The binder covered a target surface made of a helix with exposed hydrophobic side chains, the neighbouring strands and their flanking loops. The target was a C-type lectin domain-containing protein from Scleropages formosus, possibly a single domain of it, and the design was a 93-residue minibinder. All structures and binding outcomes were computed predictions, not experimental measurements.

Target sequence: MYVFMRHTKFFSLCGLIRQVCPERWNSFKFSCYYISNEEKNWDDSRQYCTDRGADLVIIDSKEEQAFIDLFNGYFWIGLSDKEREGTWKWVDGTIMPQYEG

Starting design: SLNPFPYQFGGNPFYQLLEGPPPKDREDAMKKLKKALSKPRPNREVLDIKEKKDKLIVKMKLKDGVYYYTFFFDKDGNIDVDVEEDESEKKQQ

Predicted structure:
Amino acid sequence: MYVFMRHTKFFSLCGLIRQVCPERWNSFKFSCYYISNEEKNWDDSRQYCTDRGADLVIIDSKEEQAFIDLFNGYFWIGLSDKEREGTWKWVDGTIMPQYEG
Amino acid sequence: SLNPFPYQFGGNPFYQLLEGPPPKDREDAMKKLKKALSKPRPNREVLDIKEKKDKLIVKMKLKDGVYYYTFFFDKDGNIDVDVEEDESEKKQQ
Repeated sequence: MYVFMRHTKFFSLCGLIRQVCPERWNSFKFSCYYISNEEKNWDDSRQYCTDRGADLVIIDSKEEQAFIDLFNGYFWIGLSDKEREGTWKWVDGTIMPQYEG
Repeated sequence: SLNPFPYQFGGNPFYQLLEGPPPKDREDAMKKLKKALSKPRPNREVLDIKEKKDKLIVKMKLKDGVYYYTFFFDKDGNIDVDVEEDESEKKQQ
């Protein structure tokens, strides 16, 4: 999967937890969202977001997923298995559960 | 230095959803959003739209449930949204 993430380019979806969002960011549920103007691979997309004081988005709920699904296109989110192939981890370090199993 | 067009900078996710330049006011934003929502998309179905003075309340059927999207529009045409799953449609228990 990391090979796909290196060679595929999508827009970067940046997320930041704030009560008041910076100019040109959109708020949803105590988070602020911003979409890059260029498509990048996953690593470059993450850098784009961190350069702006944010990170690639972490999806915490069905409602957040539904919000993101509203927008056109494919977006990188803050989930990868680059540290350990097959083990998906959010950019905040949270490991995606294999599901109760 | 020259200011490039606003659409060349990254920004608010709604800028990529709506066609053309950013909305100039509330009425323009609401019109553009309704147009964007009218486009058929394979993984969603718009069930109802209620239009108020400064918001749209949109009921959507997605693959995993039914959701209410409440879009709020300010005087400058900025769009905010709240999303809530319709729990009455979720009775599989």

Each mutant was built from and compared with the current lead, initially the starting design.

## Mutant 1: D64Y+D80Q

D64Y+D80Q was predicted to make the design bind better. In a binder loop, Asp64 had only grazed target Lys62, whereas Tyr64 lay against target Gln65 and hydrogen-bonded to Asp69 and the Ala66 backbone. On the binder's fourth strand, Gln80 gained a hydrogen bond to target Ser27. Both longer side chains reached new partners, so either could have helped. This mutant became the current lead.

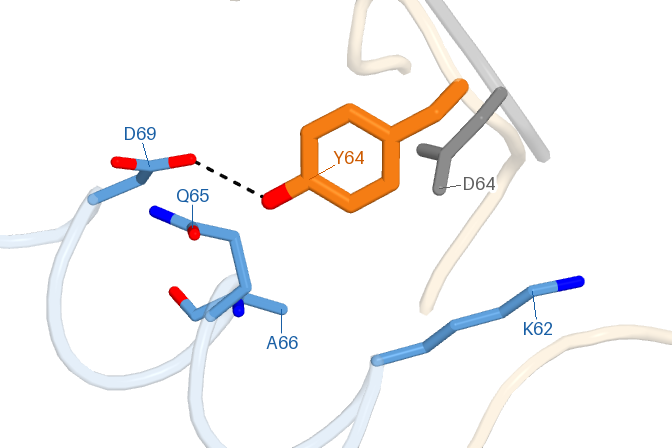
D64Y beside target Lys62, Gln65, Ala66 and Asp69, with the old side chain gray, the new one orange and target residues blue. In every panel, a dashed line is a polar contact in that particular model; a bond that most other predictions lack is treated as absent in the text.

## Mutant 2: Q16D+Q80D

For Q16D+Q80D, predicted binding was lower. Binder loop residue Gln16 had hydrogen-bonded to the backbone of target Asn72, while Asp16 rested against target Ile35, a poor partner for a charge. Asp80 lost the bond to target Ser27, and the binder shifted. The shorter acids apparently could not replace the amides, and neither was kept.

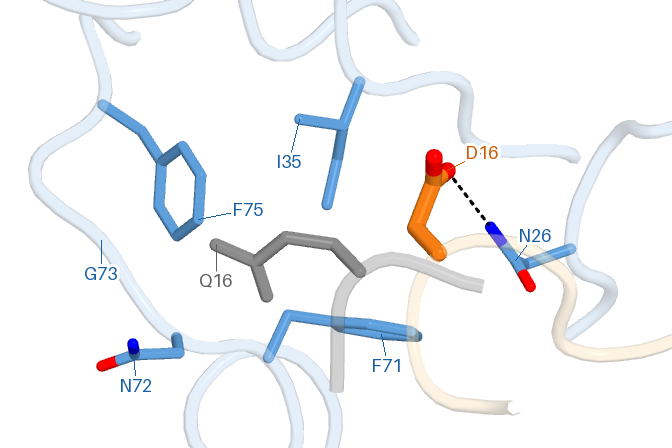
Q16D with target Asn26, Ile35, Phe71 and Asn72.

## Mutant 3: F9L+G11F

F9L+G11F produced weaker predicted binding and was discarded. Both positions lay in the binder's N-terminal loop, where Phe9 had made only marginal contact and Leu9 made no lasting one. Gly11 had formed a backbone hydrogen bond with target Ile35, but Phe11 merely brushed target Arg24. The binder moved, and its Asn12 lost a backbone bond too, suggesting that this loop arrangement depended on glycine's small size or flexibility.

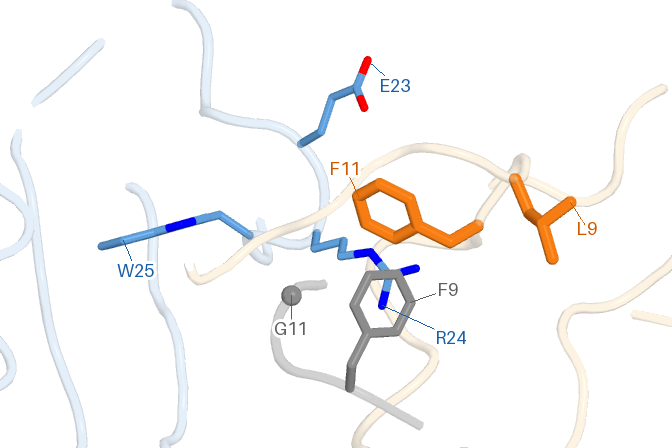
G11F and F9L near target Glu23, Arg24 and Trp25, with the old binder laid onto the new pose.

## Mutant 4: Q8K+G11I+V83W

Q8K+G11I+V83W made the design bind far worse in the prediction, leaving no reliable placement, and was dropped. Binder Gln8 had lacked a stable contact, Gly11 had supplied the backbone bond, and Val83, on the fourth strand, had sat against target Phe28 and Phe67. Added bulk at either of the last two sites may have crowded the interface.

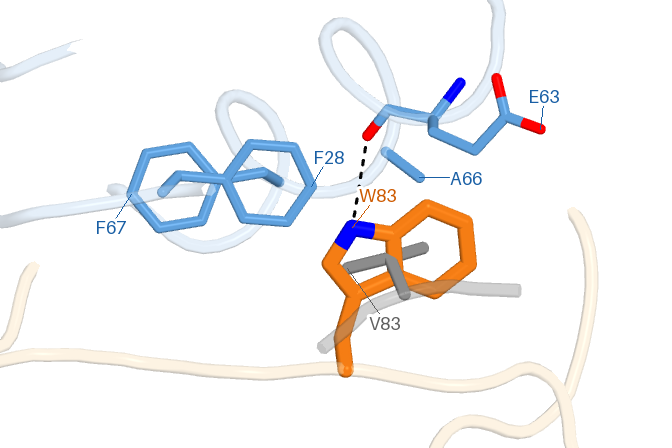
V83W with target Phe28, Glu63, Ala66 and Phe67.

## Mutant 5: L37A+Y67V+F71W

With L37A+Y67V+F71W, computed binding fell, and the current lead stood. Ala37, in the binder's first helix, gave up a faint contact with target Leu70. On the third strand, Val67 retained target Ala66 but lost tyrosine's reach to Lys62, while binder Trp71 still met target Leu70. The binder shifted and lost the backbone bonds of Gly11 and Asn12, which perhaps outweighed the contacts gained elsewhere.

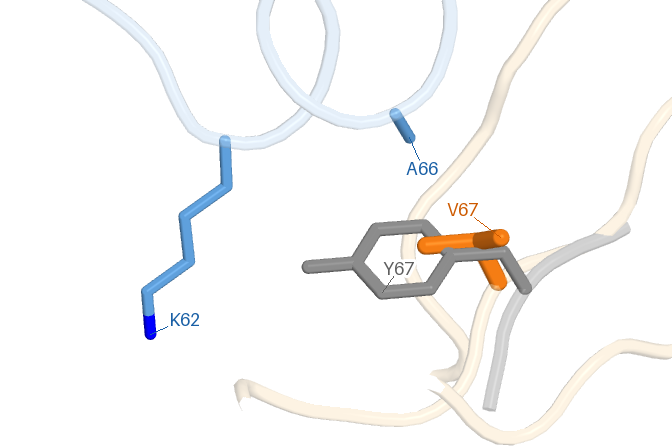
Y67V with target Lys62 and Ala66.

## Mutant 6: Q16F+Y64D

Q16F+Y64D gave much weaker predicted binding and was rejected. No dependable complex emerged. Binder Phe16 lacked the amide with which Gln16 had engaged target Asn72, and Asp64 removed the tyrosine that had bonded to target Ala66 and Asp69. Losing polar anchors in both loops was a plausible cause.

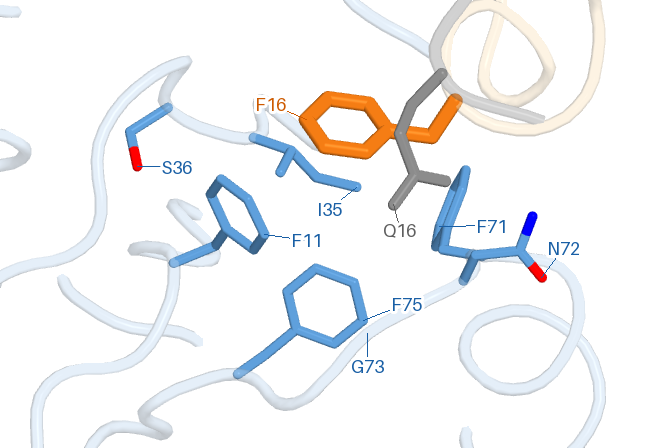
Q16F with target Ile35, Phe71, Asn72 and Phe75.

## Mutant 7: F9W+F71Y

F9W+F71Y was predicted to make the design bind far worse, with no trustworthy position on the target, and was not retained. Binder Phe9 had only skimmed target Asn37, whereas binder Phe71 had rested on target Leu70. A hydroxyl may have been costly at that hydrophobic contact, although the larger Trp9 could also have interfered.

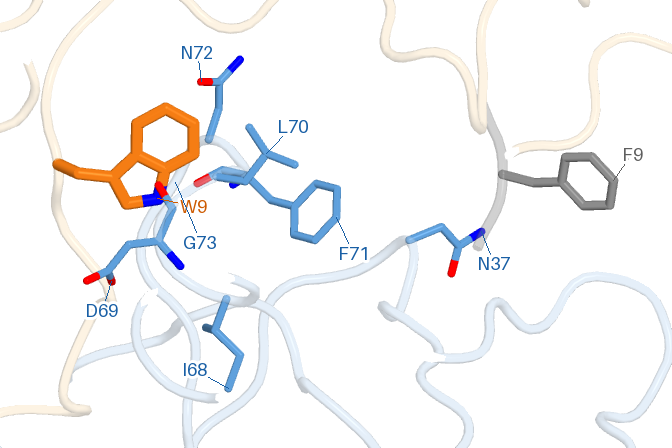
F9W with target Asn37, Leu70, Phe71 and Asn72, the mutant laid onto the earlier design's pose.

## Mutant 8: F9L+F71Y

For F9L+F71Y, predicted binding was also far lower, and the current lead remained. Its placement was again uncertain. Leu9 had still allowed a defined complex in mutant 3, so suspicion fell mainly on the polar Tyr71 replacing the binder ring that met target Leu70, though F71Y was never tested alone.

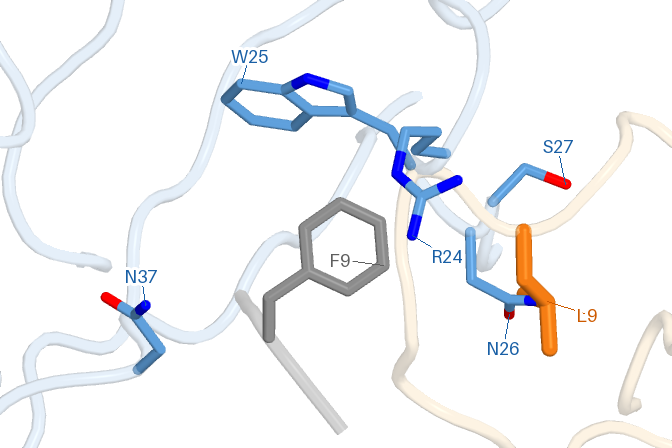
F9L with target Arg24, Asn26 and Asn37, the mutant laid onto the earlier design's pose.

## Mutant 9: R44W+F71I+Q80K

R44W+F71I+Q80K produced much weaker modelled binding, without a reliable complex, and was set aside. Binder loop residue Arg44 had hydrogen-bonded to the backbone of target Leu70, binder Phe71 had covered that leucine, and Gln80 had bonded to target Ser27. All three side chains changed in shape or charge, so their effects could not be separated.

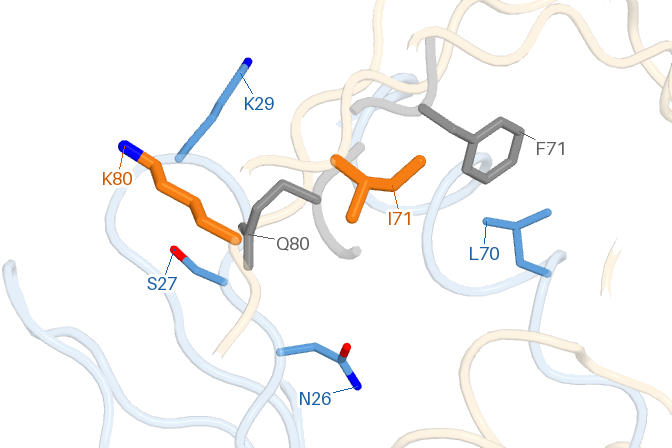
Q80K and F71I with target Asn26, Ser27, Lys29 and Leu70.

## Mutant 10: L2V+N3H

L2V+N3H left the design binding about as well in the prediction. Neither position at the binder's N-terminus held a lasting target contact before or after, which probably explained the indifference. The substitutions were not carried forward.

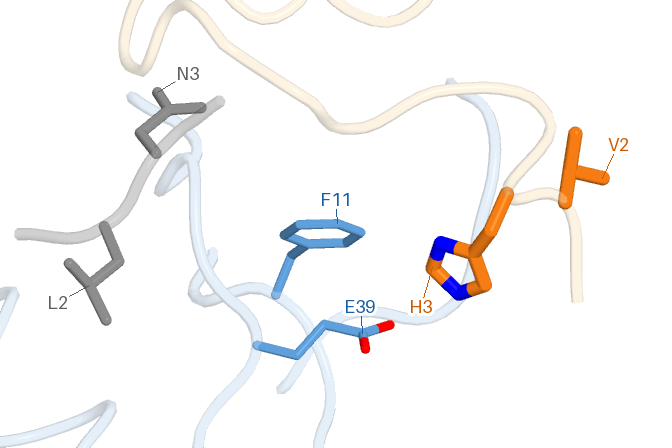
N3H and L2V with target Phe11 and Glu39, the old binder laid onto the new pose.

## Mutant 11: L37R+R41P+Y69V

For L37R+R41P+Y69V, predicted binding was far lower, and the mutant was discarded. No credible placement remained. Arg37 put a charge where the binder had approached target Leu70, and Pro41 removed the loop side chain that had bonded to target Asn72. On the third strand, Val69 lacked the ring and hydroxyl with which Tyr69 had covered target Ala66 and Leu70 and bonded to the Ala66 backbone. Any of these could have contributed.

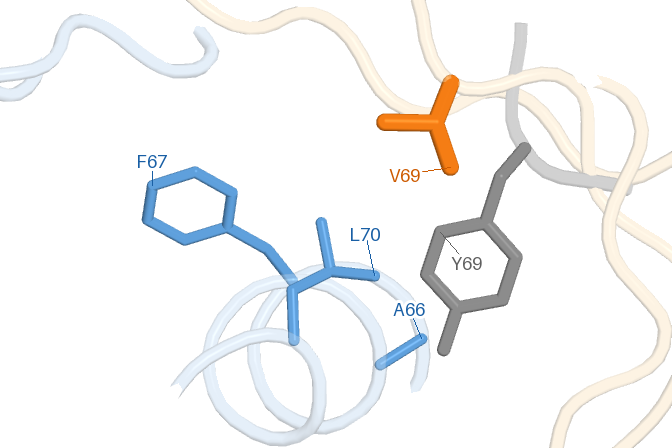
Y69V with target Ala66, Phe67 and Leu70.

## Mutant 12: P13T+F14L

P13T+F14L produced tighter predicted binding and became the current lead. In the binder's N-terminal loop, Pro13 had lain against target Tyr33, Ile35 and Phe71, and Phe14 against target Asn26, Leu70 and Phe71. In the shifted complex, Thr13 formed a backbone hydrogen bond with target Ser27, and Leu14 met target Phe67.

Binder Tyr15 and Gln16 gained backbone bonds to target Asn26, while those of Gly11 and Asn12 disappeared. Replacing proline frees a backbone NH and relaxes the chain, which may have permitted this arrangement, but neither substitution was isolated.

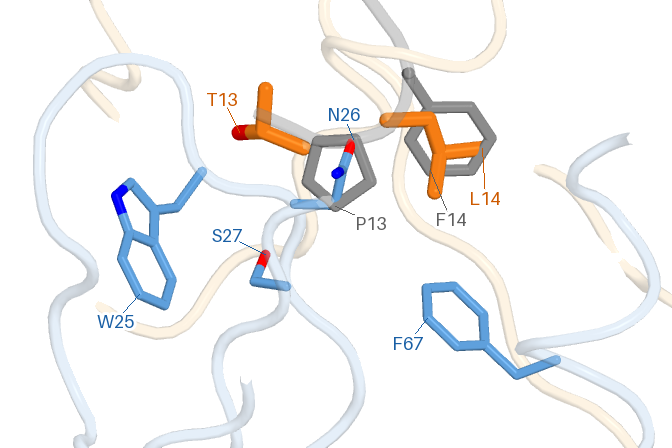
P13T and F14L with target Trp25, Asn26, Ser27 and Phe67, the old binder laid onto the new pose.

## Mutant 13: R41K+V83A

R41K+V83A was predicted to make the design bind far worse and was dropped. Binder Lys41 hydrogen-bonded to target Asn72 but lost arginine's bond to the Leu70 backbone. Val83 had nestled against target Phe28, Glu63 and Phe67, whereas Ala83 only grazed Glu63 and Ala66, and the binder shifted. Together with mutant 4, this suggested a site sized for valine, although both mutants carried other changes.

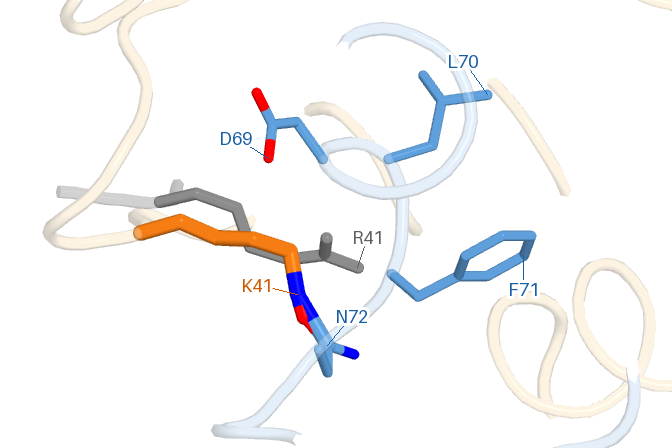
R41K with target Asp69, Leu70, Phe71 and Asn72.

## Mutant 14: Q16N+L37F+M60N

For Q16N+L37F+M60N, predicted binding was higher, and this mutant became the current lead. Binder Phe37 reached target Leu70, which Leu37 had no longer steadily touched. Asn16 preserved glutamine's hydrogen bonds to target Asn26 but lost its Tyr34 contact and Ile35 backbone bond. On the second strand, Asn60 gave up methionine's faint contact with target Leu70. The new hydrophobic contact offered a plausible, unproven explanation.

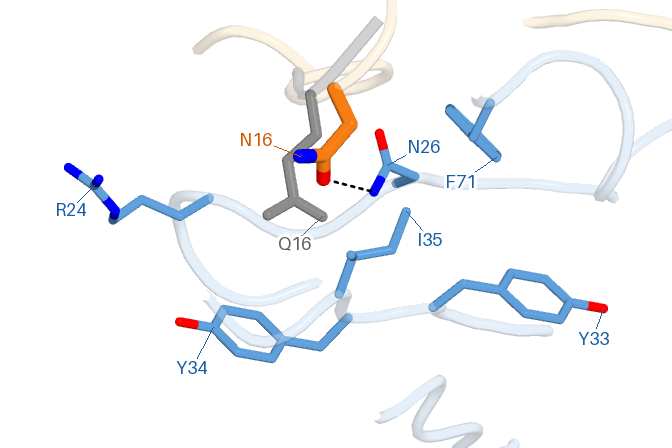
Q16N with target Asn26, Tyr34, Ile35 and Phe71.

## Mutant 15: Y7D+N16Q

Y7D+N16Q produced essentially unaltered predicted binding and was not adopted. Binder loop position 7 had no stable contact as either residue. Gln16 recovered the target Tyr34 contact and Ile35 backbone bond, and binder Leu17 regained target Leu70 and Phe71, but Gln80 lost its bond to target Ser27. Either amide thus appeared workable at position 16.

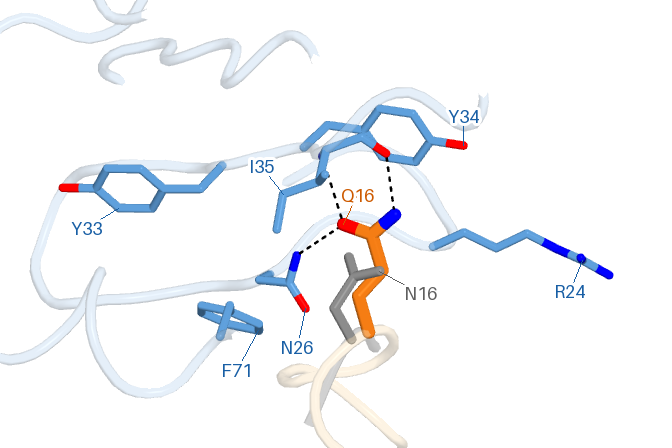
N16Q with target Arg24, Asn26, Tyr34 and Ile35.

## Mutant 16: N16Q+N60M

N16Q+N60M made the design bind worse in the prediction and was rejected. Here binder Gln16 bonded to the backbone of target Ile35 but lost the hydrogen bonds to target Asn26. Position 60 had no lasting contact before or after. Because Gln16 was tolerated in mutant 15, Met60 may have acted indirectly, though the contacts did not show how.

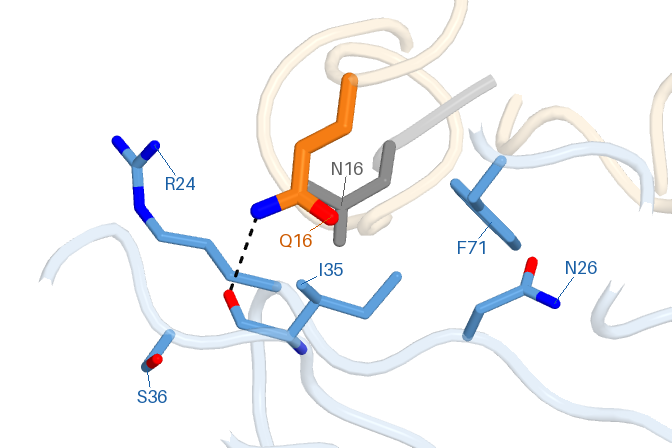
N16Q with target Asn26, Ile35, Ser36 and Phe71.

## The final design and the target's preferences

Mutant 14 was the best design overall, carrying P13T+F14L+Q16N+L37F+M60N+D64Y+D80Q. It had a confidently modelled interface and was predicted to bind far better than the starting design.

Final design: SLNPFPYQFGGNTLYNLLEGPPPKDREDAMKKLKKAFSKPRPNREVLDIKEKKDKLIVKNKLKYGVYYYTFFFDKDGNIQVDVEEDESEKKQQ

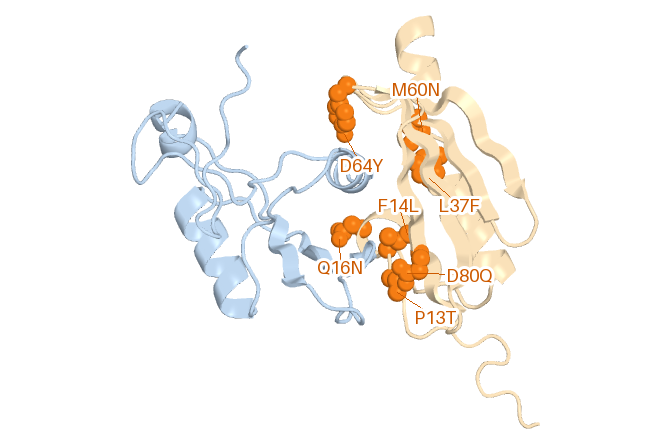
The final complex, with the target pale blue, the binder pale orange and side chains that differ from the start as orange spheres.

The predictions favored hydrophobic cover for the target helix and its surroundings. Binder Phe37, Tyr69 and Phe71 met target Leu70, while Leu62, Tyr67 and Tyr69 covered target Ala66. Binder Val81 and Val83 fitted against target Phe28 and Phe67, with Leu14 also on Phe67.

Around this patch, they favored hydrogen-bonding groups. These included the backbone of binder positions 13, 15 and 16 along target Asn26 and Ser27, neutral amides at 16 and 80, Tyr64 at target Gln65, Ala66 and Asp69, and Arg41 at the target's Asp69 and Leu70 backbone.

The predictions disfavored mutants that replaced binder Phe71 or Arg41, resized Val83, shortened Tyr64, Tyr67 or Tyr69, put aspartate or phenylalanine at 16, or charged position 80. Bulk at 11 also fared poorly in the original loop arrangement. Because every mutant combined substitutions, these individual preferences remained inferences.